# A helical minibinder against Verrucomicrobiales Coq4

A lone lysine stood out as the only charged residue in a site made largely of aromatic and aliphatic side chains. The site belonged to Coq4, a coenzyme Q (ubiquinone) biosynthesis protein from Verrucomicrobiales. All structures here were modelled, and every verdict on binding was predicted from them rather than measured.

Target sequence: MPTYHPGLQQFLIPLSAGEMTLQSALDTLLEIGNTSDEVPWIVKIMENPSFDFPPFSMFKGRVSLFQHDCIHLVLGRGTTLIDEAFTIGFTMGSSHEMSTMAAKLFGYVAGHWYPKAYRFPSAAQRVYKDAMHLGMVSNSVPLEEVDYRPLLHLTLAEVRSHLGIETELLRSYYRVEAERNPSVEACQRLLS

Starting binder: SNNLTDAQRKALISYLKEFIGVAKGFLQELKDERDEDPDADQDIREAKELIQRVKDMVRELEQ

Predicted complex (target, then binder):
Amino acid sequence: MPTYHPGLQQFLIPLSAGEMTLQSALDTLLEIGNTSDEVPWIVKIMENPSFDFPPFSMFKGRVSLFQHDCIHLVLGRGTTLIDEAFTIGFTMGSSHEMSTMAAKLFGYVAGHWYPKAYRFPSAAQRVYKDAMHLGMVSNSVPLEEVDYRPLLHLTLAEVRSHLGIETELLRSYYRVEAERNPSVEACQRLLS
Amino acid sequence: SNNLTDAQRKALISYLKEFIGVAKGFLQELKDERDEDPDADQDIREAKELIQRVKDMVRELEQ
Repeated sequence: MPTYHPGLQQFLIPLSAGEMTLQSALDTLLEIGNTSDEVPWIVKIMENPSFDFPPFSMFKGRVSLFQHDCIHLVLGRGTTLIDEAFTIGFTMGSSHEMSTMAAKLFGYVAGHWYPKAYRFPSAAQRVYKDAMHLGMVSNSVPLEEVDYRPLLHLTLAEVRSHLGIETELLRSYYRVEAERNPSVEACQRLLS
Repeated sequence: SNNLTDAQRKALISYLKEFIGVAKGFLQELKDERDEDPDADQDIREAKELIQRVKDMVRELEQ
């Protein structure tokens, strides 16, 4: 199956690149990809609070597109479906007021309703659930509540420290993710 | 709470009706797995409330 966007498929700033500033990492991401016309309208609504339509406005943990991009970079994830699954799940898990129902509903929608090309396959569904639990037990602040603008000048390592992002916890999970998904390149490259 | 074009209104009604169908499938799955999930009763209640709110929105959009 084809991925969303070829340039975005290859994007990754790994956890080891902690010396880059958040601004530099964001500039790299924005140069490669913008919201694609190929992304279905419904998927854009679920990932972007600028489309403030029910029922999506009712989910806790929903973030702006800017915040969403920053969270990808902080977590050392790319932009493939499985990376999106981790990023969304971890963000929901970090939330103070996460609704268990809303988190389960999102996983159900992503696994059953998305167009086939963007639907979460089994691996992404598992990663979503793992990421949610990881976010719940981590020391991370609620990532949807963070204002990333004043953090742009900091290195990724400094941002992670300020937000309570435990890099070794992430690295340990990414190792497990890679072992569980030997045929998924997006999982294999995370610890490069 | 702002103006929608007729095309936008019809598209929104269509997507909300599809969402209701999907949400009902989700609700049934919660009910089927109820005994295995300690959060099930609260999740079922919240899912029913969400479905009803979306039905109300569709009704308002249809006038």

The binder met the target with two helices. Each round applied several mutations together to the best design so far.

## The patch around target M101 and K104

Round 1 tested F26W/D37E/M57L. Binder F26, in helix 1, lay against target M101, K104, L105 and Y108. The loop residue D37 formed a salt bridge with target K104, and M57, in helix 2, touched target P54. The variant scored far below the starting design and could not be placed reliably on the target. Tryptophan may have been too bulky for the space that phenylalanine filled.

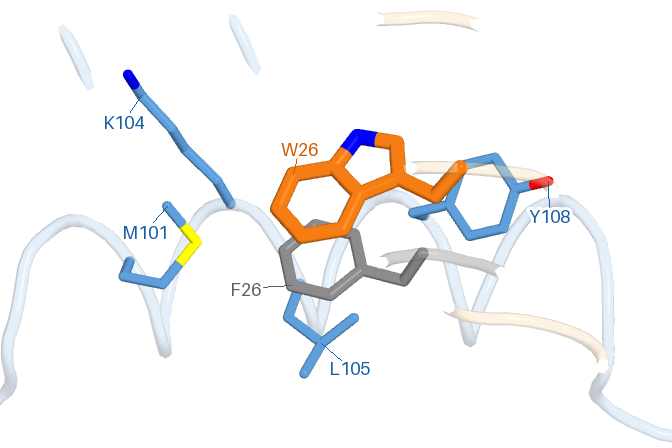
F26W beside target M101, K104, L105 and Y108, with the old side chain gray, the new one orange and target residues blue. The close-ups each come from a single predicted structure, whose polar contacts are dashed; a bond that most other predictions lack is treated as absent in the text.

Round 2, F26M/A47H/V54I, changed the same phenylalanine and two helix 2 residues: A47, which rested on target M101, and V54, which grazed target P55. It was a much poorer predicted binder, with no dependable binding geometry. Histidine could have crowded M101 where alanine needed little room.

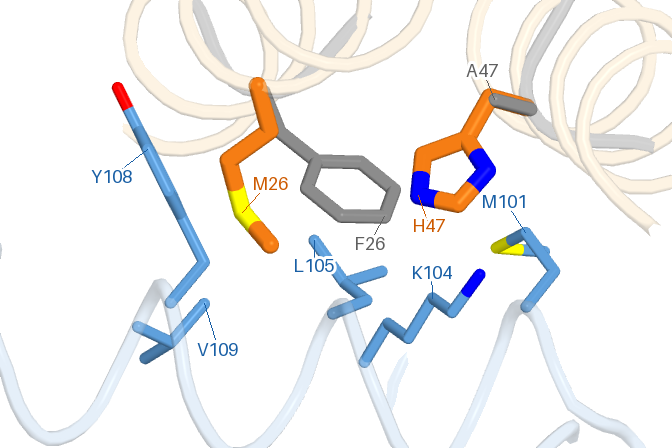
F26M/A47H, overlaid on the earlier pose, near target M101, K104, L105 and Y108.

In round 3, F19L/F26W/A47T revisited two contacts with target M101 and replaced binder F19, whose ring met target P55, L105 and W113. The set was predicted to be very harmful, and the new contacts were uncertain. Shrinking one aromatic residue while enlarging another may have spoiled the fit of helix 1.

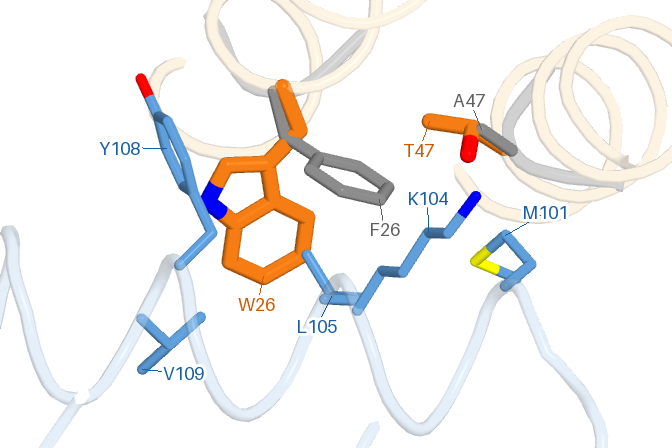
F26W/A47T, overlaid on the earlier pose, near target M101, K104, L105 and Y108.

Round 4 introduced E18L/F19L/E29W along helix 1, where E18 and F19 both touched target W113 and E29 leaned on target Y108. The design scored far below the start and found no convincing placement. Nonpolar replacements for the glutamates apparently did not make up for losing the F19 ring, or were themselves unsuitable.

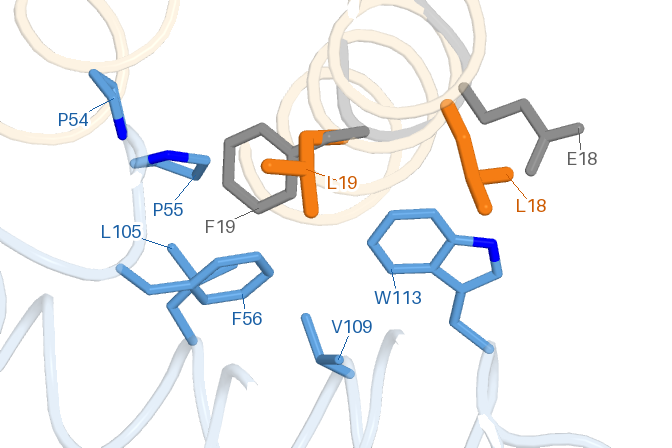
E18L/F19L, overlaid on the earlier pose, near target P55, F56, L105 and W113.

Round 5 combined E18A/G25E/D37H/E46M. Binder E18 had contacted target W113, G25 had skimmed Y108, and D37 had paired with K104. Binder E46 had hydrogen-bonded to target S99 while lying against M101. The variant was a poorer predicted binder, with an unresolved interface. Removing the carboxylates that served K104 and S99 was a plausible cost.

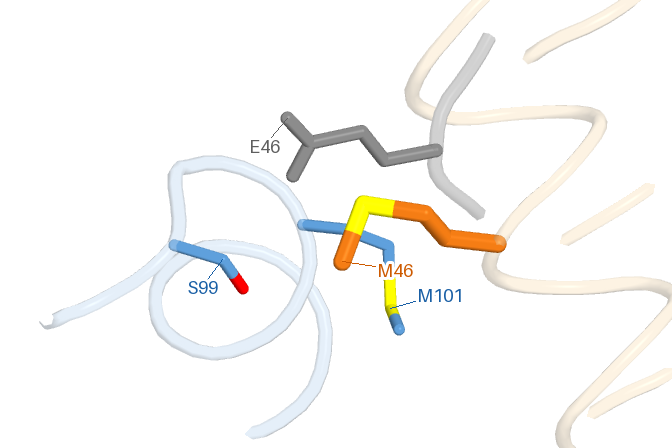
E46M beside target S99 and M101.

Round 6, F26D/D43W, replaced the ring at 26 and a helix 2 aspartate. Binder D43 had touched target M101, hydrogen-bonded to its backbone and formed a salt bridge with K104. The pair was predicted to be strongly harmful, and no trustworthy complex emerged. It probably put a charge against nonpolar surface while removing one that had good polar partners.

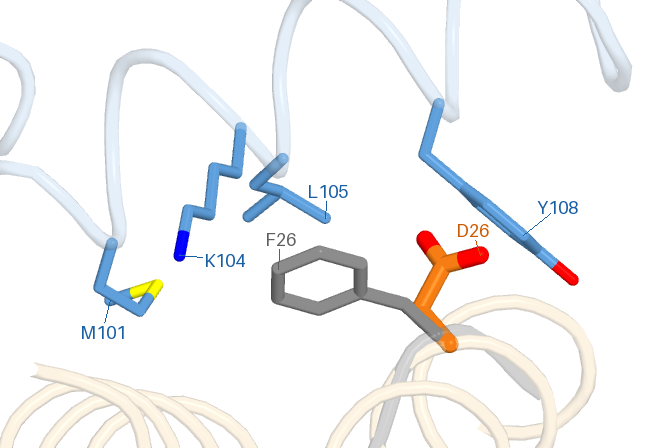
F26D, overlaid on the earlier pose, among target M101, K104, L105 and Y108.

## The flank along target Y108 and W113

Round 7 made V22H/F26N/R53E. Binder V22, a helical turn from F26, sat against target Y108 and W113, and R53 in helix 2 touched target M58. The variant scored far below the start, with its position in doubt. Polar side chains at 22 and 26 may have given up water without finding hydrogen bonds in return.

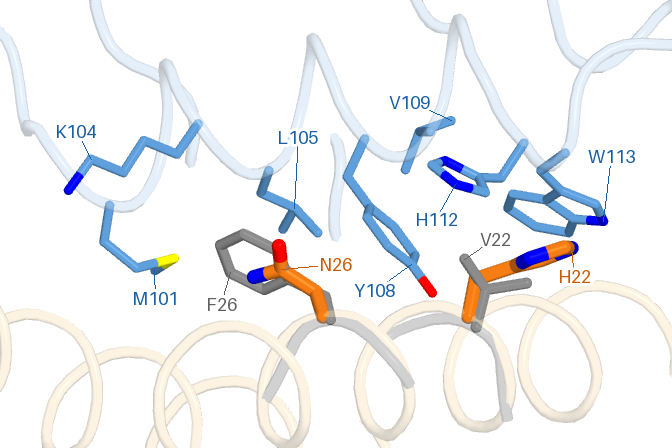
V22H/F26N, overlaid on the earlier pose, near target M101, L105, Y108 and W113.

Round 8 applied V22H/F26H to the same two neighbors of target Y108, leaving binder R53 intact. This too was a much poorer predicted binder without a reliable model. Histidine kept a flat ring at 26, so the result suggested that a ring was not enough when both positions became more polar.

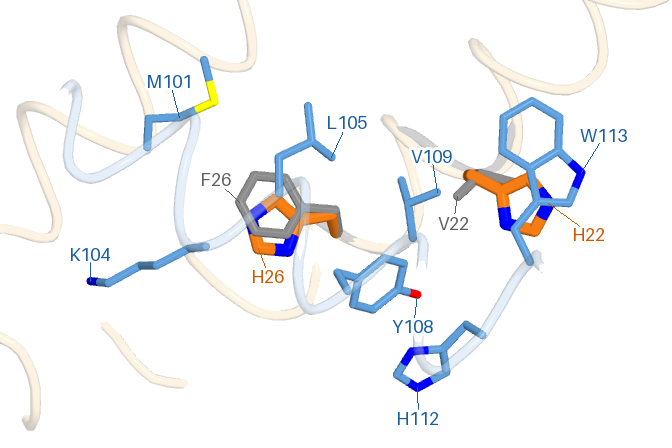
V22H/F26H, overlaid on the earlier pose, near target M101, L105, Y108 and W113.

In round 9, F26Y/E29L altered another pair that touched target Y108. It was predicted to be very harmful and left the contacts undefined. Tyrosine adds only a hydroxyl to phenylalanine, so perhaps that group was poorly accommodated, or E29 mattered more than its contact implied.

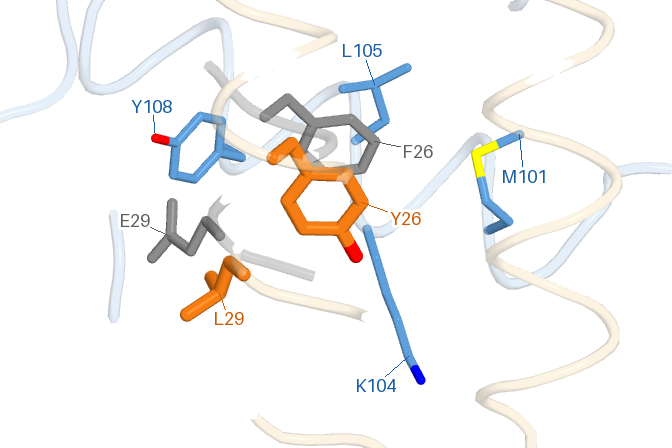
F26Y/E29L beside target M101, K104, L105 and Y108.

Round 10 tested V22I/E29I/L50V/R53W. Binder V22 and E29 bordered target Y108; in helix 2, L50 met target P55, M58 and M101, and R53 met M58. The design scored far below the start and could not be positioned with confidence. All three new aliphatic residues were β-branched, which tends to weaken helices, and valine also shortened the reach of position 50.

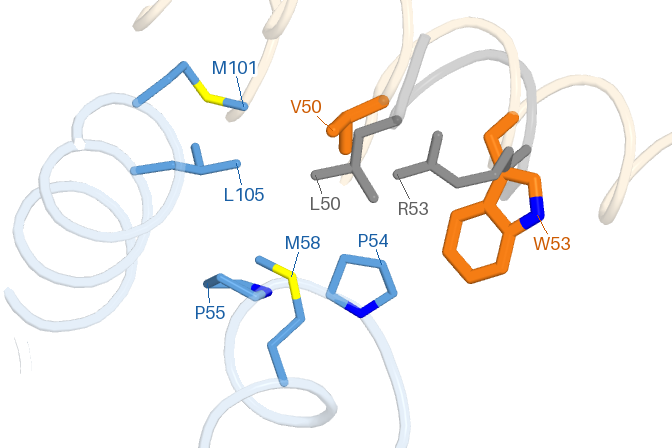
L50V/R53W beside target P54, P55, M58, M101 and L105.

Round 11 brought G25I/F26M/M57Y, at the glycine that brushed target Y108, the adjacent phenylalanine, and the methionine on target P54. The variant scored below the start. Binder M26 kept the partners of F26, I25 still only grazed target Y108, and Y57 lay on target F53. Binder Y15 gained a backbone hydrogen bond with target W113, and L16 reached target P55 and F56. However, binder L12 lost target F53, and V22 lost W113. Flexible methionine may have filled its space less well than a ring, though the contacts did not clearly explain the decline.

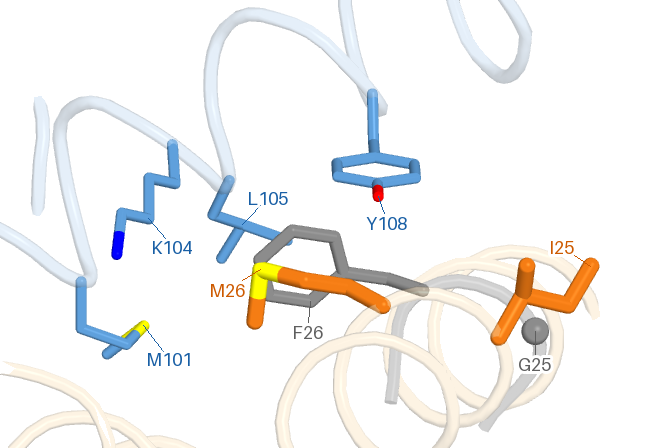
G25I/F26M beside target M101, K104, L105 and Y108.

Round 12, F26L/D39E/E46V, changed F26 along with D39, which touched target T100, and E46, the partner of target S99. It was a far poorer predicted binder and gave no credible bound arrangement. Leucine offers less flat surface than phenylalanine, and a valine side chain cannot hydrogen-bond; either could have contributed.

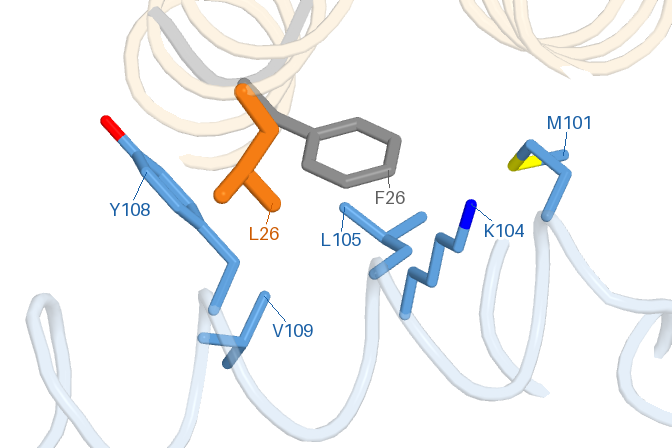
F26L, overlaid on the earlier pose, among target M101, K104, L105 and Y108.

In round 13, E18G/F19V/E46Y replaced two neighbors of target W113 and the glutamate beside target S99 and M101. The set was predicted to be highly harmful, with the interface again uncertain. Glycine may have loosened helix 1, and valine probably could not span the surface covered by F19.

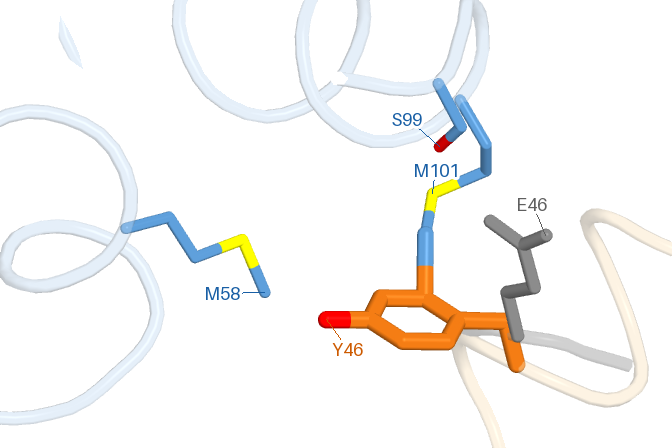
E46Y beside target M58, S99 and M101.

Round 14 made A11E/G25E in helix 1. Binder A11 had no consistent target partner, and G25 only skimmed target Y108. The variant scored above the start and became the best design so far. E11 lay against target W41 and hydrogen-bonded to it, E25 did the same with target Y108, and binder L16 gained contact with target F56. Glutamate probably suited these aromatics because its methylenes can cover a ring while its carboxylate accepts a hydrogen bond. G25E had also been part of the unsuccessful round 5 set, so it did not guarantee a gain.

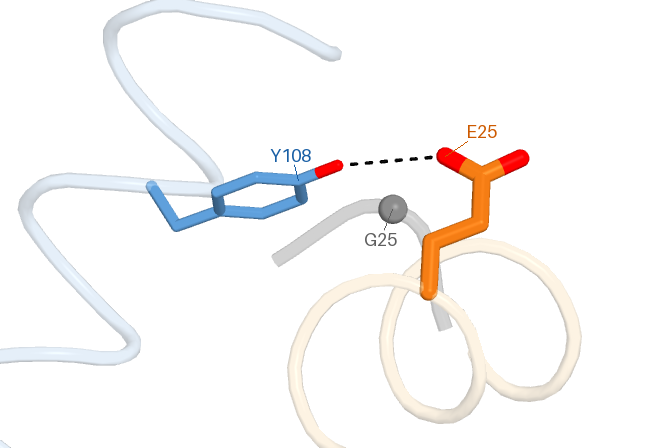
G25E beside target Y108.

## The nonpolar surface from target W41 to F59

Round 15 added L4F/Y15E/F19M/D43Y to the design carrying A11E/G25E. There, the binder's loop residue L4 touched target W41, Y15 touched I42, and F19 met F53, P55, L105 and W113. Binder D43 engaged target T100, M101 and K104. The variant scored far below the best design so far and lacked a reliable placement. Likely costs included a new charge beside I42 and the loss of both the F19 ring and the D43 salt bridge.

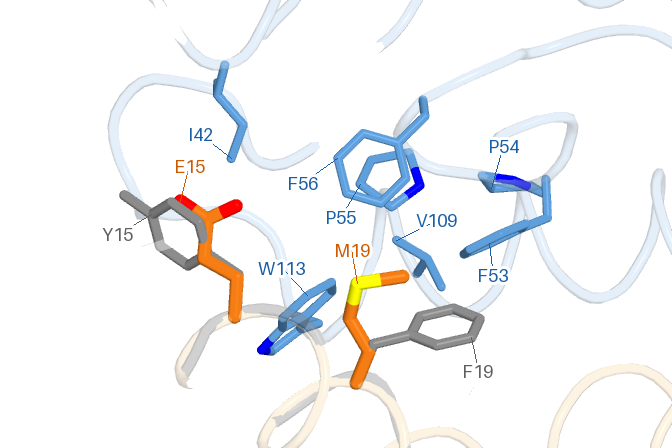
Y15E/F19M, overlaid on the earlier pose, near target I42, F53, P55 and W113.

Round 16 tested S1Q/E18Q/L50F. The binder's terminal S1 had no regular partner, E18 rested on target W113, and L50 now touched target F53. The combination was predicted to be helpful and was carried forward. Q1 reached target F53, Q18 stayed on W113, and F50 settled against P55, F56, M58 and L105. Binder F19 also gained target M46 and F56, and R53 gained P55. The larger ring at 50 plausibly filled this nonpolar region better than leucine, although its effect was not isolated.

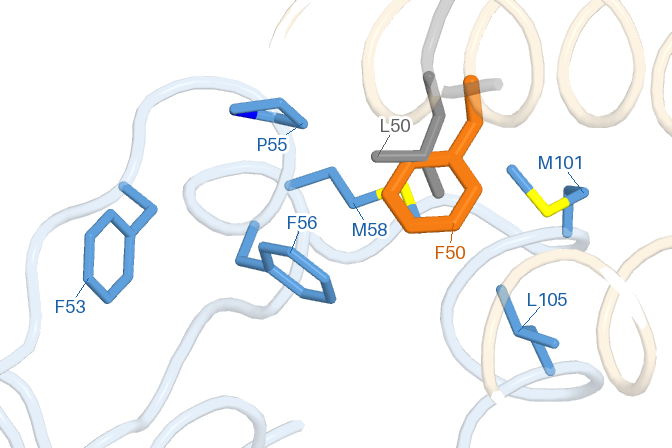
L50F among target F53, P55, F56, M58, M101 and L105.

Round 17 introduced F19A/F26Y/D39N/E46R. By then binder F19 contacted target I42, M46, F56, V109 and W113, while F26 retained its original partners. Binder D39 touched target T100, and E46 met S99 and M101. The result was a much poorer predicted binder than the best design so far, with no well-defined complex. Alanine probably left a cavity, and the hydroxyl at 26 or the reversed charge at 46 may have added to the cost.

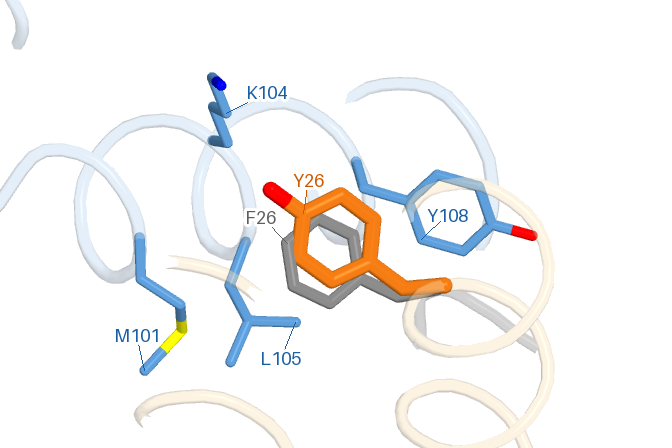
F26Y, overlaid on the earlier pose, among target M101, K104, L105 and Y108.

Round 18 combined V22A/Q28E/D39N/R53Q. Binder V22 lay against target Y108 and W113, Q28 had no stable contact, D39 touched target T100, and R53 touched P55. The variant scored above the best design so far and was kept. A22 retained only W113, E28 stayed free, N39 merely brushed T100, and Q53 remained on P55. Elsewhere, binder F19 gained target I45, E25 hydrogen-bonded to W113, and F50 reached F59. The smaller residue at 22 may have let its neighbors approach more closely, but no single mutation could be credited.

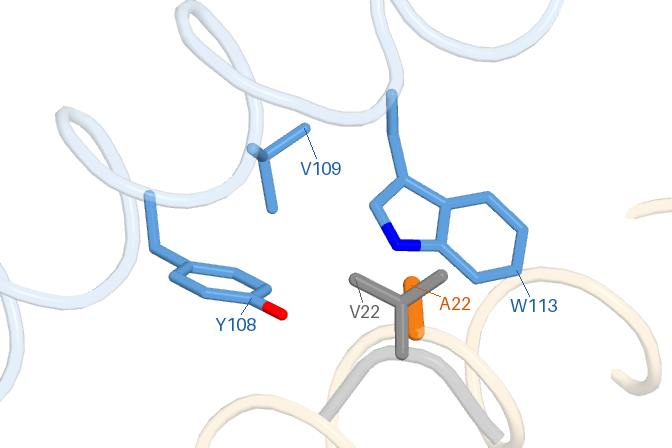
V22A beside target Y108, V109 and W113.

## The interface as a whole

The round 18 design was the best overall and a far better predicted binder than the start, with a confidently modelled interface. It carried S1Q/A11E/E18Q/V22A/G25E/Q28E/D39N/L50F/R53Q.

Final binder: QNNLTDAQRKELISYLKQFIGAAKEFLEELKDERDEDPNADQDIREAKEFIQQVKDMVRELEQ

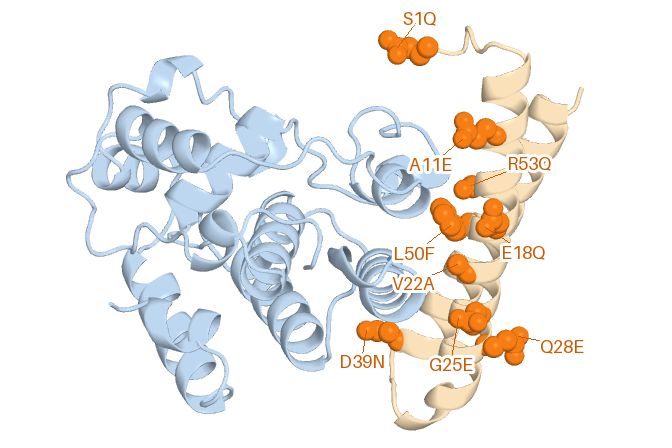
The final complex, with the target pale blue, the binder pale orange and side chains that differ from the start as orange spheres.

The predictions favored a core of binder phenylalanines. F19 lay against target W41, I42, I45, M46 and F56; F26 against M101, K104, L105 and Y108; and F50 against P55, F56, M58, F59 and L105. Every variant that replaced F19 or F26 scored lower, although each also carried other mutations.

Around that core, the models favored aspartates at binder 37 and 43 to pair with target K104, glutamate at 25 to hydrogen-bond with target Y108 and W113, and small side chains at 22 and 47. Binder E29 and E46 stayed against target Y108 and M101, respectively. The case for binder Q1 and E11 was weaker, since their contacts did not persist in the final model.

The predictions disfavored sets that put smaller side chains at 19, anything but phenylalanine at 26, bulky aromatics at 43, or larger residues at 22 and 47. They favored covering the target's nonpolar surface with closely fitting rings and placing interface carboxylates where a lysine or a hydrogen-bond donor could meet them.